# Reading a Minibinder Interface on a *Thermosphaera aggregans* Phosphoesterase

The residue that stands out most at this site is a glutamate: it is the only acidic side chain in a patch that also holds several lysines and an arginine. The target is a phosphoesterase from *Thermosphaera aggregans*, an enzyme of the class that cleaves phosphate ester bonds. The binder is a minibinder of 82 residues.

Target sequence: MTRILILGDTHIPDRAERIPQPLVKLVESELWDYVLFTGDFTSLEVKTWVERLGKKTFAVKGNMDYLPYPTHQRIIINDHVFGVFHGHGVSPRGDVKKLAVIAESIKADVLVTGHTHLPFVKSDPSGRVLLLNPGSATGAWSGELESGPPSIMLVEAKDQLLEIKLVQILQDSLHESVFIARKRDKWIIHSE

Starting binder sequence: QENVEELRQPLEMFKLLFEDDPDEEEFQLAEVLREIFLEEYAESIETDEEAREIYDEFEEVFEEYKEKFEEARRRRRRRRRR

Modelled complex:
Amino acid sequence: MTRILILGDTHIPDRAERIPQPLVKLVESELWDYVLFTGDFTSLEVKTWVERLGKKTFAVKGNMDYLPYPTHQRIIINDHVFGVFHGHGVSPRGDVKKLAVIAESIKADVLVTGHTHLPFVKSDPSGRVLLLNPGSATGAWSGELESGPPSIMLVEAKDQLLEIKLVQILQDSLHESVFIARKRDKWIIHSE
Amino acid sequence: QENVEELRQPLEMFKLLFEDDPDEEEFQLAEVLREIFLEEYAESIETDEEAREIYDEFEEVFEEYKEKFEEARRRRRRRRRR
């Protein structure tokens, strides 16, 4: 089984001071097989911290970053091609059709994005692409709409099956939402 | 192996994106798609004439989109100075 940490939009220090301690404790509890970072760090300190959380770290440049990361990443994990792209340049923010275009251009069947500061787990209309967004690890303001609470995403990959945990800070405590996703002809997502 | 057909996909995505005057985020998306295209197909573009022709078409569409963006940006700056 492959254990994946997905997070981003920390915006430290430009919009937030720190990631909430319960999330810090959770993400530091193990050395992840992969860490996928959706961009908008924006400090070298956050970059350095993220890079030591996993055996392999894949990060992308967000629209507020000056750090030398690529605009996209493509990683094969088990039976799936994961793409990472921050999500800037997509209007409306989080537009599913445009994100699917990005995923197809990088030949990904799972696209990990940020930028919205609102997390999601969903498929595109064709069912060919699974779209994952961890939201903002600090709950930072998106610059446009109200952001969700501080959140991260944990993924456990076993063969073609993905168990996805959206972890949010609600009323000062950790809350988990669990999704089971697998691709046959199309992505099928079950929440529970 | 039909690598040349895979070059058509990004070109068609660009055409779908070019309906209206672009804003900055739409132009940034176009730049990302162009960067992906160049990164993924650089070797084919250098060695395959058909791939090079598709790349040339892609660049023409991109340059037209870029000109629309630059013109729209110049109009916004003139209006702000008024």

The lone glutamate is target Glu104. It lies on a helical stretch with Lys97, Lys98, Ala100, Val101, Ile102, Ser105 and Ile106, and Lys107 follows just after. Beside this stretch are Phe85 on a strand and the loop residues Thr71, His72, His88, Gly89, Val90 and Ser91. Arg128 sits on another loop. The site therefore mixes greasy patches with mostly positive charge.

The starting binder meets it with two helices. On helix 1, binder Glu6 forms a salt bridge with target Lys107, and Met13 packs against Val101, Glu104 and Ser105. On helix 2, Leu29, Val32, Leu33 and Ile36 supply nonpolar contacts, while Glu35 hydrogen-bonds to target Thr71.

Every structure here is a computer model, and every verdict on binding is a score derived from such models, not a measurement. Whether any of these designs really binds is unknown.

Each variant below is compared with the parent sequence, meaning the best design so far.

## 1. Q9R

Binder Gln9, on helix 1, makes only marginal contact with target Glu104. The mutation replaces this neutral side chain with a positively charged one. Predicted binding is unchanged, so the parent sequence keeps Gln9. In the model, Arg9 touches Glu104 as lightly as Gln9 did. Opposite charges attract, but here the arginine probably sits too loosely to gain much from it.

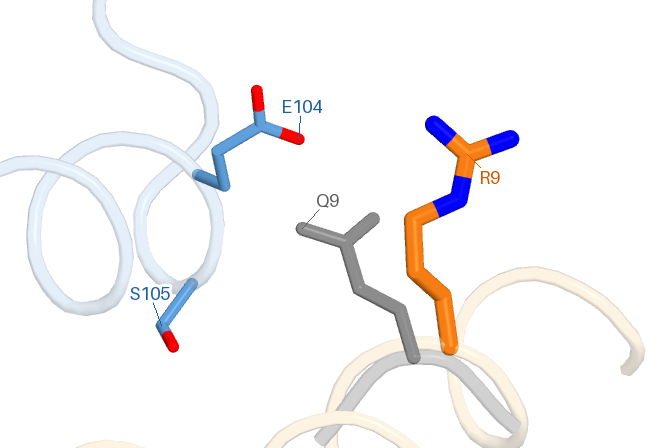
Close-up of Q9R, with the old side chain in gray, the new one in orange, and target residues Glu104 and Ser105 in blue. Each close-up shows one of several predicted models, with close polar atoms joined by dashes; some don't hold up in repeat predictions, and the text doesn't count them.

## 2. Q9V/E35Y

This variant carries two mutations. Binder Gln9 grazes target Glu104, and binder Glu35, on helix 2, hydrogen-bonds to target Thr71. Together the mutations are predicted to be strongly harmful, and the parent sequence stays as it is. The model gives no reliable placement of this variant on the target, so there are no new contacts to interpret. Nor can the blame be divided between Val9 and Tyr35.

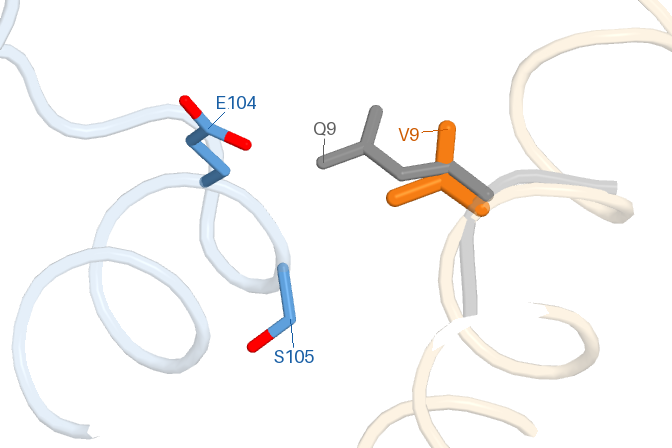
Close-up of Q9V, laid onto the earlier design's pose, near target residues Glu104 and Ser105.

## 3. E39A

Binder Glu39, on helix 2, lies at the edge of the interface and just reaches target His72. The mutation trims it to a small, uncharged side chain. It is predicted to be harmless, and the parent sequence retains Glu39. Ala39 still makes a slight contact with His72, and elsewhere binder Glu6 now packs against target Lys107. The original contact was so thin that there was likely little to lose.

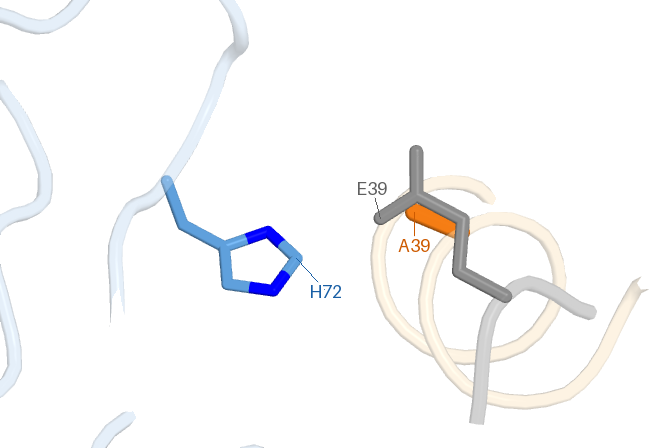
Close-up of E39A beside target residue His72.

## 4. E39T

The same binder residue, Glu39, with its slight contact to target His72, is now replaced by threonine. Predicted binding is improved, and Thr39 enters the parent sequence.

The new side chain touches His72 no more firmly than the old one. The visible changes are elsewhere: binder Met13 packs against target Lys98, Glu25 hydrogen-bonds to His115, and Tyr41 hydrogen-bonds to the backbone of Ser105, while Leu29 and Leu33 lose contact with Ile102. Losing the negative charge cannot be the whole story, because alanine loses it too without any gain. The contacts at position 39 do not explain the improvement.

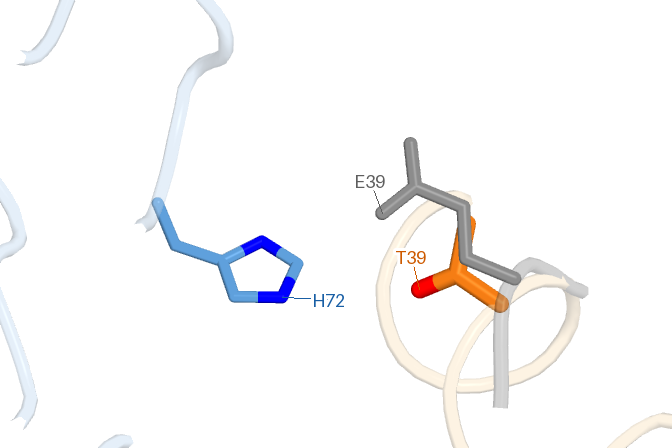
Close-up of E39T beside target residue His72.

## 5. Y41N

Binder Tyr41, near the end of helix 2, hydrogen-bonds to the backbone of target Ser105 and packs against Ser105 and Lys107. The mutation swaps a large aromatic side chain for a small polar one. This is predicted to be helpful, and Asn41 is carried forward.

Asn41 hydrogen-bonds to target Lys107. Farther along the interface, binder Glu25 gives up His115 and instead packs against and hydrogen-bonds to Ser91, while Gln28 gains a hydrogen bond to the backbone of Gly89. Met13 loses Lys98, and Glu40 loses Ile106. A compact polar side chain may simply suit the charged Lys107 better than a bulky ring does.

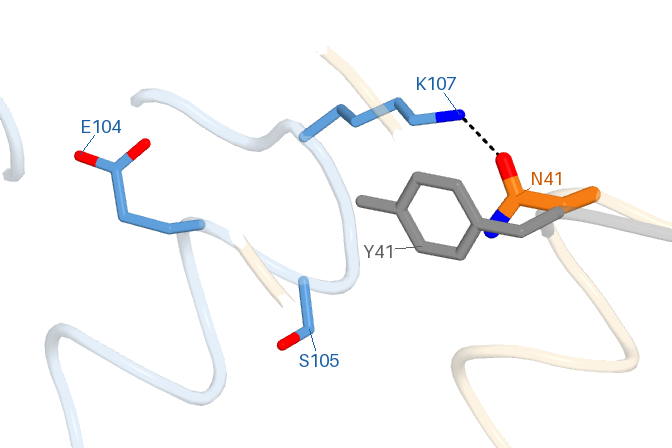
Close-up of Y41N with target residues Glu104, Ser105 and Lys107.

## 6. L29R

Binder Leu29, in the middle of the helix 2 contact surface, packs against target Gly89, Lys98 and Ile102. The mutation puts a long, positively charged side chain in its place. Predicted binding is sharply reduced, and the parent sequence keeps Leu29. No trustworthy docked model emerges for the variant, so its contacts cannot be read. A likely reason is charge: arginine brings a positive group to a spot that is partly nonpolar and already holds the positive Lys98.

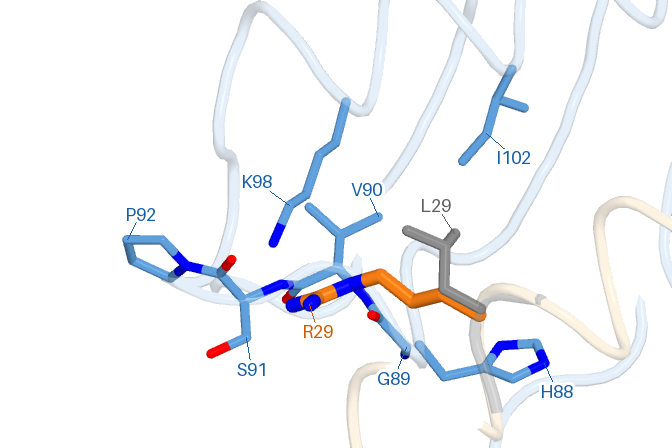
Close-up of L29R, laid onto the earlier design's pose, with target residues including Gly89, Lys98 and Ile102.

## 7. Q28E

Binder Gln28, on helix 2, packs against target His88 and Gly89 and hydrogen-bonds to the backbone of Gly89. The mutation keeps the size similar but adds a negative charge. The variant scores about level with the parent sequence, which is left alone; the mutation is predicted to be harmless. Glu28 still packs against both target residues but no longer makes the hydrogen bond. That bond probably contributes little here.

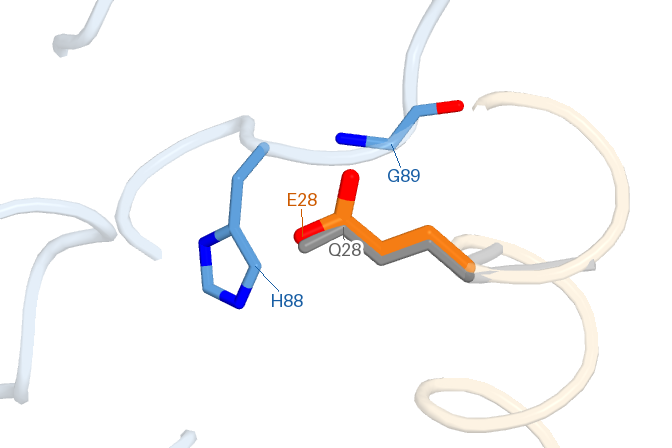
Close-up of Q28E with target residues His88 and Gly89.

## 8. E6F

Binder Glu6, near the start of helix 1, now makes only a light contact with target Lys107. The mutation exchanges its acid group for an aromatic ring. There is no real change in predicted binding, and Glu6 stays in the parent sequence. Phe6 has no lasting contact with the target. Since the glutamate was barely engaged in this parent sequence, its removal probably costs little.

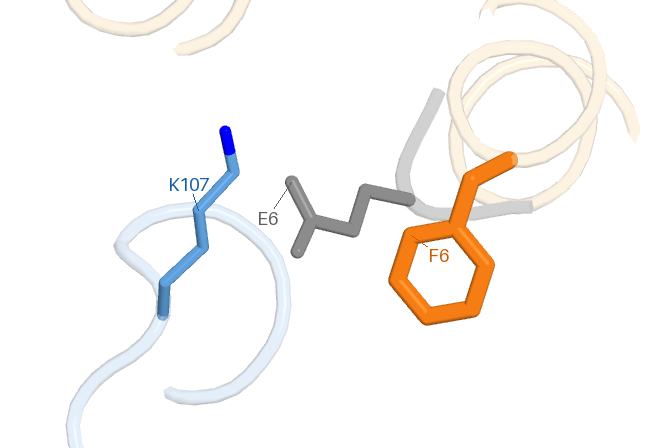
Close-up of E6F near target residue Lys107.

## 9. E25M

Binder Glu25, at the start of helix 2, hydrogen-bonds to target Ser91 and packs against it. The mutation replaces the charged side chain with a flexible nonpolar one. It is predicted to be harmless, so the parent sequence does not change. Met25 packs against both Gly89 and Ser91, without the hydrogen bond. The added packing may make up for the lost polar contact.

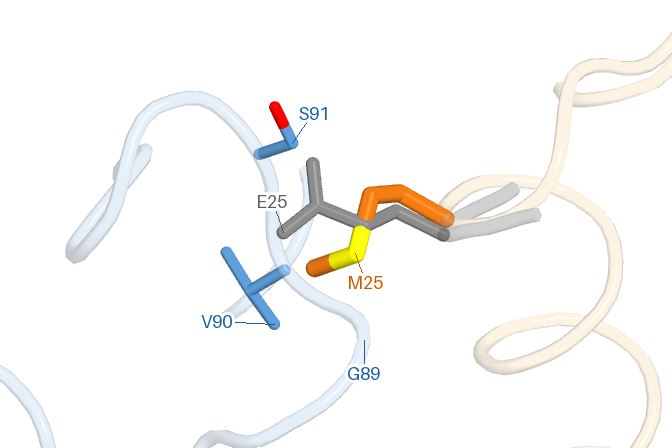
Close-up of E25M with target residues Gly89, Val90 and Ser91.

## 10. Q9R/V32I

Two mutations come together here. Binder Gln9 still only brushes target Glu104, and binder Val32, on helix 2, packs against target Phe85. Predicted binding is improved, and both Arg9 and Ile32 join the parent sequence.

Arg9 now packs against Glu104 and forms a salt bridge with it, although it also lies near the like-charged Arg128. Ile32 packs against Phe85 and His88. Binder Glu6 gains packing on Lys107 and Pro10 on Ser105. In exchange, Gln28 loses His88 and its hydrogen bond to Gly89, and Glu35 loses its hydrogen bond to Thr71. The salt bridge and the larger nonpolar side chain are both plausible contributors. Q9R alone did nothing in an earlier parent sequence, but that background differed, so the credit cannot be assigned.

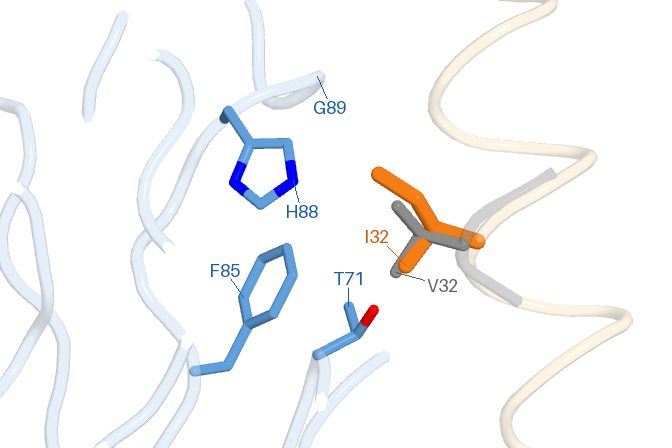
Close-up of V32I with target residues Thr71, Phe85, His88 and Gly89.

## 11. R9W/Q28Y

Both mutations introduce large aromatic side chains. Binder Arg9 packs against target Glu104, forms a salt bridge with it and sits near Arg128; binder Gln28 packs against Gly89. As a pair, the mutations are predicted to be harmful, and the parent sequence stands.

Trp9 still packs against Glu104, but the salt bridge is gone. Tyr28 packs against His88 and Gly89, so it gains contact, while binder Met13 loses its packing on Glu104. Loss of the positive charge opposite Glu104 is a reasonable suspect, though this variant does not separate the two mutations.

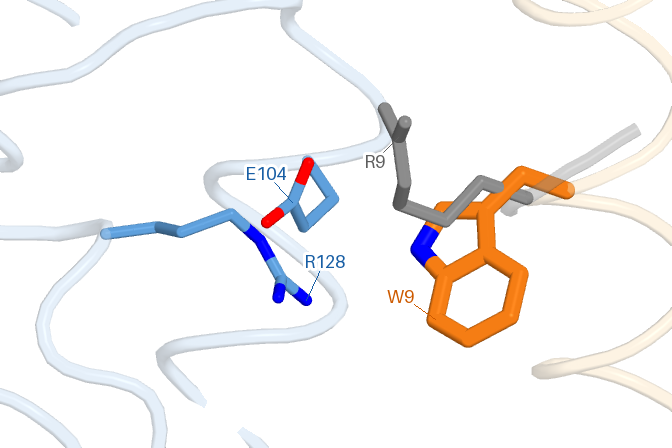
Close-up of R9W with target residues Glu104 and Arg128.

## 12. P10S/M13N

Both positions lie on helix 1. Binder Pro10 packs against target Ser105, and binder Met13 packs against Val101 and Glu104. The two mutations make this stretch more polar. Predicted binding is unchanged, and the parent sequence keeps Pro10 and Met13.

Ser10 only skims Ser105, while Asn13 packs against Val101 and hydrogen-bonds to Glu104. Binder Glu6 loses its packing on Lys107, and Arg9 loses its packing on Glu104 and its closeness to Arg128. The new hydrogen bond may offset some of the lost packing.

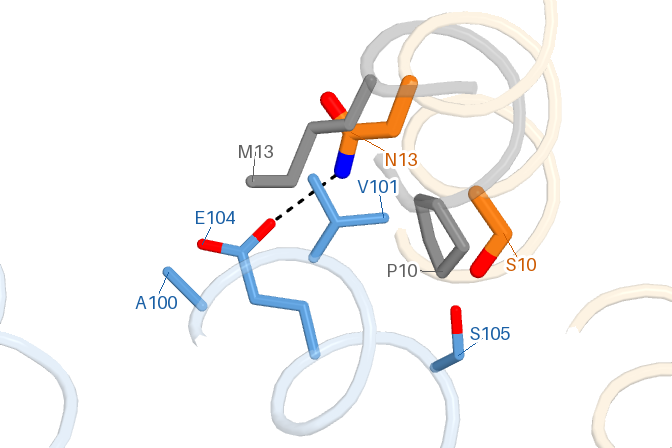
Close-up of P10S and M13N with target residues Ala100, Val101, Glu104 and Ser105.

## 13. L16D

Binder Leu16, toward the end of helix 1, has no lasting contact with the target. The mutation turns this nonpolar side chain into a negatively charged one. It is predicted to be helpful, and Asp16 becomes part of the parent sequence. Asp16 comes just within reach of target Lys97. Elsewhere, binder Arg9 packs against Arg128, and Leu17 loses Lys98. A negative charge near a lysine is favorable in principle, but so slight a contact leaves the explanation uncertain.

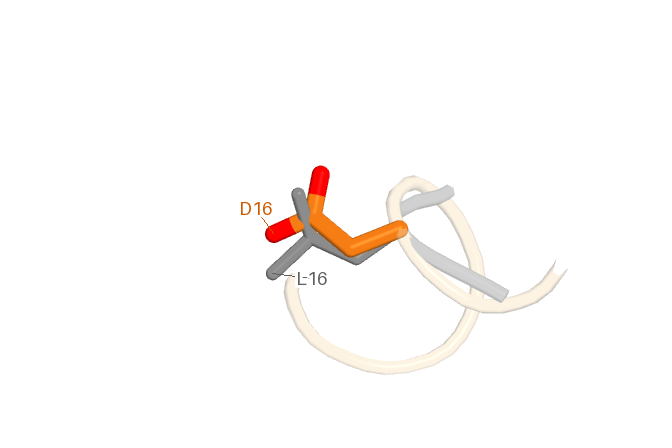
Close-up of L16D, where no target residue is close enough to be drawn.

## 14. L17Y/E60R

Binder Leu17, on helix 1, packs against target Val101. Binder Glu60, on helix 3, has no lasting contact with the target. The variant changes both. Predicted binding is improved, and the parent sequence takes on Tyr17 and Arg60.

Tyr17 packs against Lys97 as well as Val101, whereas Arg60 remains clear of the target. Around them, binder Phe18 packs against Val101, Glu19 forms a salt bridge with Lys98, and Leu29 reaches Phe85; Glu25 loses its packing on Ser91 and Gln28 its packing on Gly89. The larger aromatic side chain at position 17 probably helps by covering more of the target, but E60R was never tested apart from it.

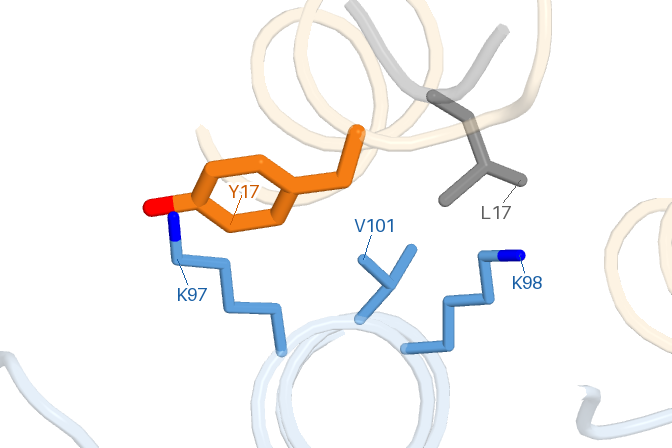
Close-up of L17Y with target residues Lys97, Lys98 and Val101.

## 15. R9H

Binder Arg9 packs against target Glu104 and Arg128, and it forms a salt bridge with Glu104 despite the nearby positive charge of Arg128. The mutation substitutes a smaller side chain that is usually mostly neutral. It is predicted to be severely harmful, and Arg9 remains in the parent sequence.

His9 packs against Glu104 and hydrogen-bonds to it, but the salt bridge and the contact with Arg128 are lost. Binder Pro10, Met13 and Phe18 also each lose a contact on the helical stretch. Meanwhile, Glu6 forms a salt bridge with Lys107, Glu25 hydrogen-bonds to Ser91, and Gln28 packs against Gly89, yet these gains do not rescue the score. The likeliest reason is that a full positive charge answers Glu104 better than a mostly neutral ring.

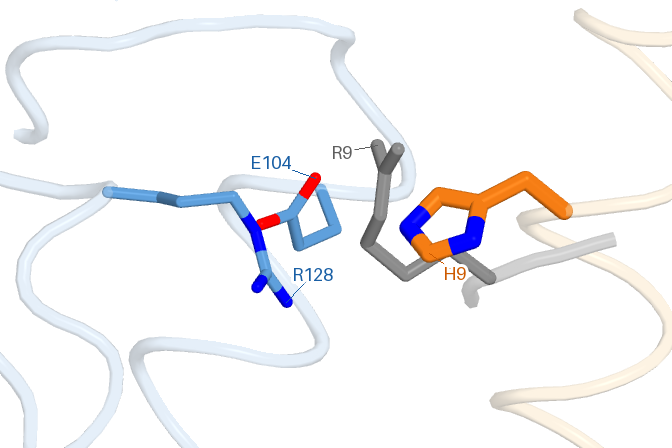
Close-up of R9H with target residues Glu104 and Arg128.

## 16. E6W/E40S

Here two glutamates are replaced. Binder Glu6 packs against target Lys107. Binder Glu40, on helix 2, hydrogen-bonds to His72 and packs against Ile106, while its backbone hydrogen-bonds to Lys107. The combination is predicted to be harmful, and the parent sequence keeps both glutamates.

Trp6 still packs against Lys107. Ser40 keeps the backbone hydrogen bond and makes a new one from its side chain to the backbone of Ser105, but it loses His72 and Ile106. Binder Thr39 loses His72 as well. The short serine may be too small to hold Glu40's contacts, although the variant does not isolate its effect.

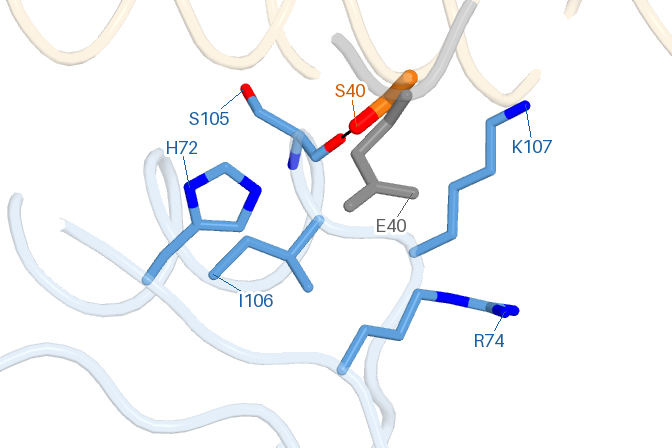
Close-up of E40S with target residues including His72, Ser105, Ile106 and Lys107.

## 17. L29M/E40D

Both mutations are conservative in character. Binder Leu29 packs against target Phe85, Gly89, Val90, Lys98 and Ile102. Binder Glu40 hydrogen-bonds to His72, packs against Ile106 and makes its backbone hydrogen bond to Lys107. Predicted binding is greatly reduced, and neither mutation is kept.

Met29 packs against Lys98, Val101 and Ile102, giving up Phe85, Gly89 and Val90. Asp40 retains only the hydrogen bond to His72. Binder Arg9 loses its packing on Glu104 and Arg128, even as Glu6 and Glu25 pick up contacts with Lys107 and Ser91. Lost nonpolar packing around Phe85 is a plausible cause, but the two mutations cannot be judged separately.

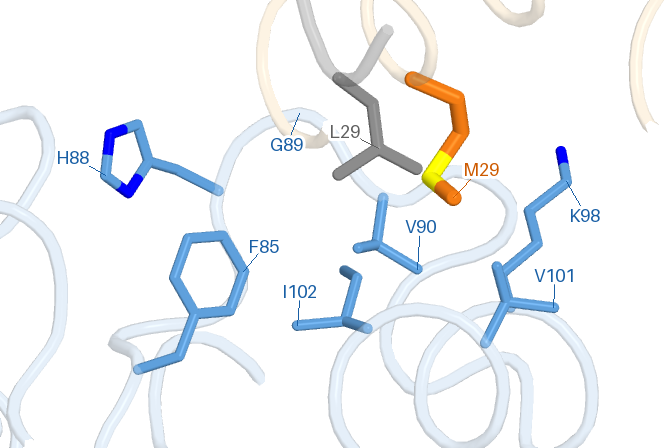
Close-up of L29M with target residues including Phe85, Gly89, Val90, Lys98 and Ile102.

## 18. E25D

Binder Glu25 makes only faint contact with target Gly89 and Ser91 in this parent sequence. The mutation keeps the negative charge but shortens the side chain. It is predicted to be strongly harmful, and Glu25 is retained. Asp25 actually packs against Ser91, so the local contact does not explain the result. The losses lie elsewhere: binder Phe18 leaves Val101, Glu19 loses its salt bridge with Lys98, and Leu29 loses Phe85. Why so small a change coincides with these shifts is unclear.

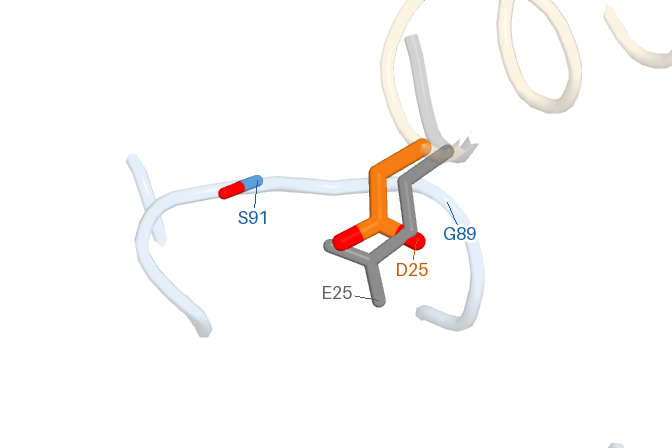
Close-up of E25D with target residues Gly89 and Ser91.

## The best design

The best design overall is the parent sequence reached with L17Y/E60R. Relative to the start it carries Q9R, L16D, L17Y, V32I, E39T, Y41N and E60R, and its predicted binding is far better.

Final binder sequence: QENVEELRRPLEMFKDYFEDDPDEEEFQLAEILREIFLTENAESIETDEEAREIYDEFERVFEEYKEKFEEARRRRRRRRRR

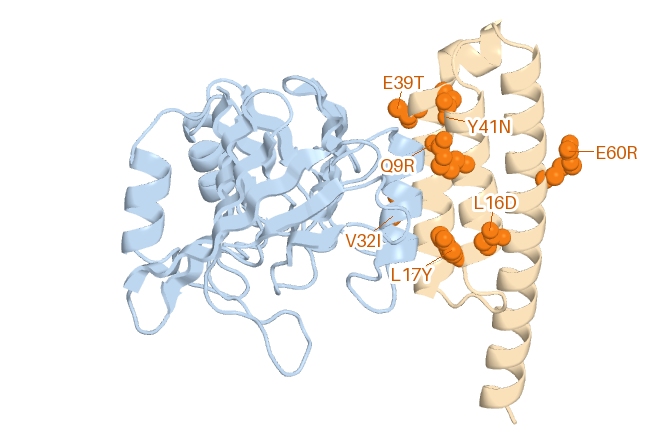
The whole final complex, with the target in pale blue, the binder in pale orange, and the side chains that differ from the start shown as orange spheres.

## What this target wants from a binder

The predictions favor a binder that matches the target's charges and keeps its greasy contacts intact.

On helix 1, position 9 calls for arginine once it can engage target Glu104. Histidine there is predicted to be much worse, and tryptophan fares poorly in a pair. Position 17 seems to suit a large aromatic side chain over Val101 and Lys97, and position 16 an acid near Lys97, though the first was tested only in a pair and the second has a weak structural explanation. Positions 10 and 13 tolerate more polar side chains, at least when changed together.

On helix 2, position 29 is the most sensitive nonpolar site. Leucine is favored, arginine is strongly disfavored, and methionine fails in company with E40D. Isoleucine at position 32 works against Phe85 and His88, but its benefit is not separated from that of Arg9. Leu33 and Ile36 add nonpolar contacts with Ile102 and its neighbors, and were never varied.

Negative side chains suit the target's lysines: binder Glu19 and Glu26 both form salt bridges with Lys98 in the final model. Glu40 appears worth keeping, since both variants that change it score worse, each alongside another mutation. Near Lys107, asparagine at position 41 is preferred to tyrosine. Threonine at position 39 is favored over glutamate or alanine, for reasons the contacts do not reveal.

Things to avoid are a positive charge in the greasy patch near Lys98, loss of the positive charge facing Glu104, and the assumption that a small change is a safe one. At position 25, methionine was harmless in an earlier parent sequence, yet aspartate was strongly harmful in a later one. A mutation's predicted effect depends on the side chain, but also on the design around it.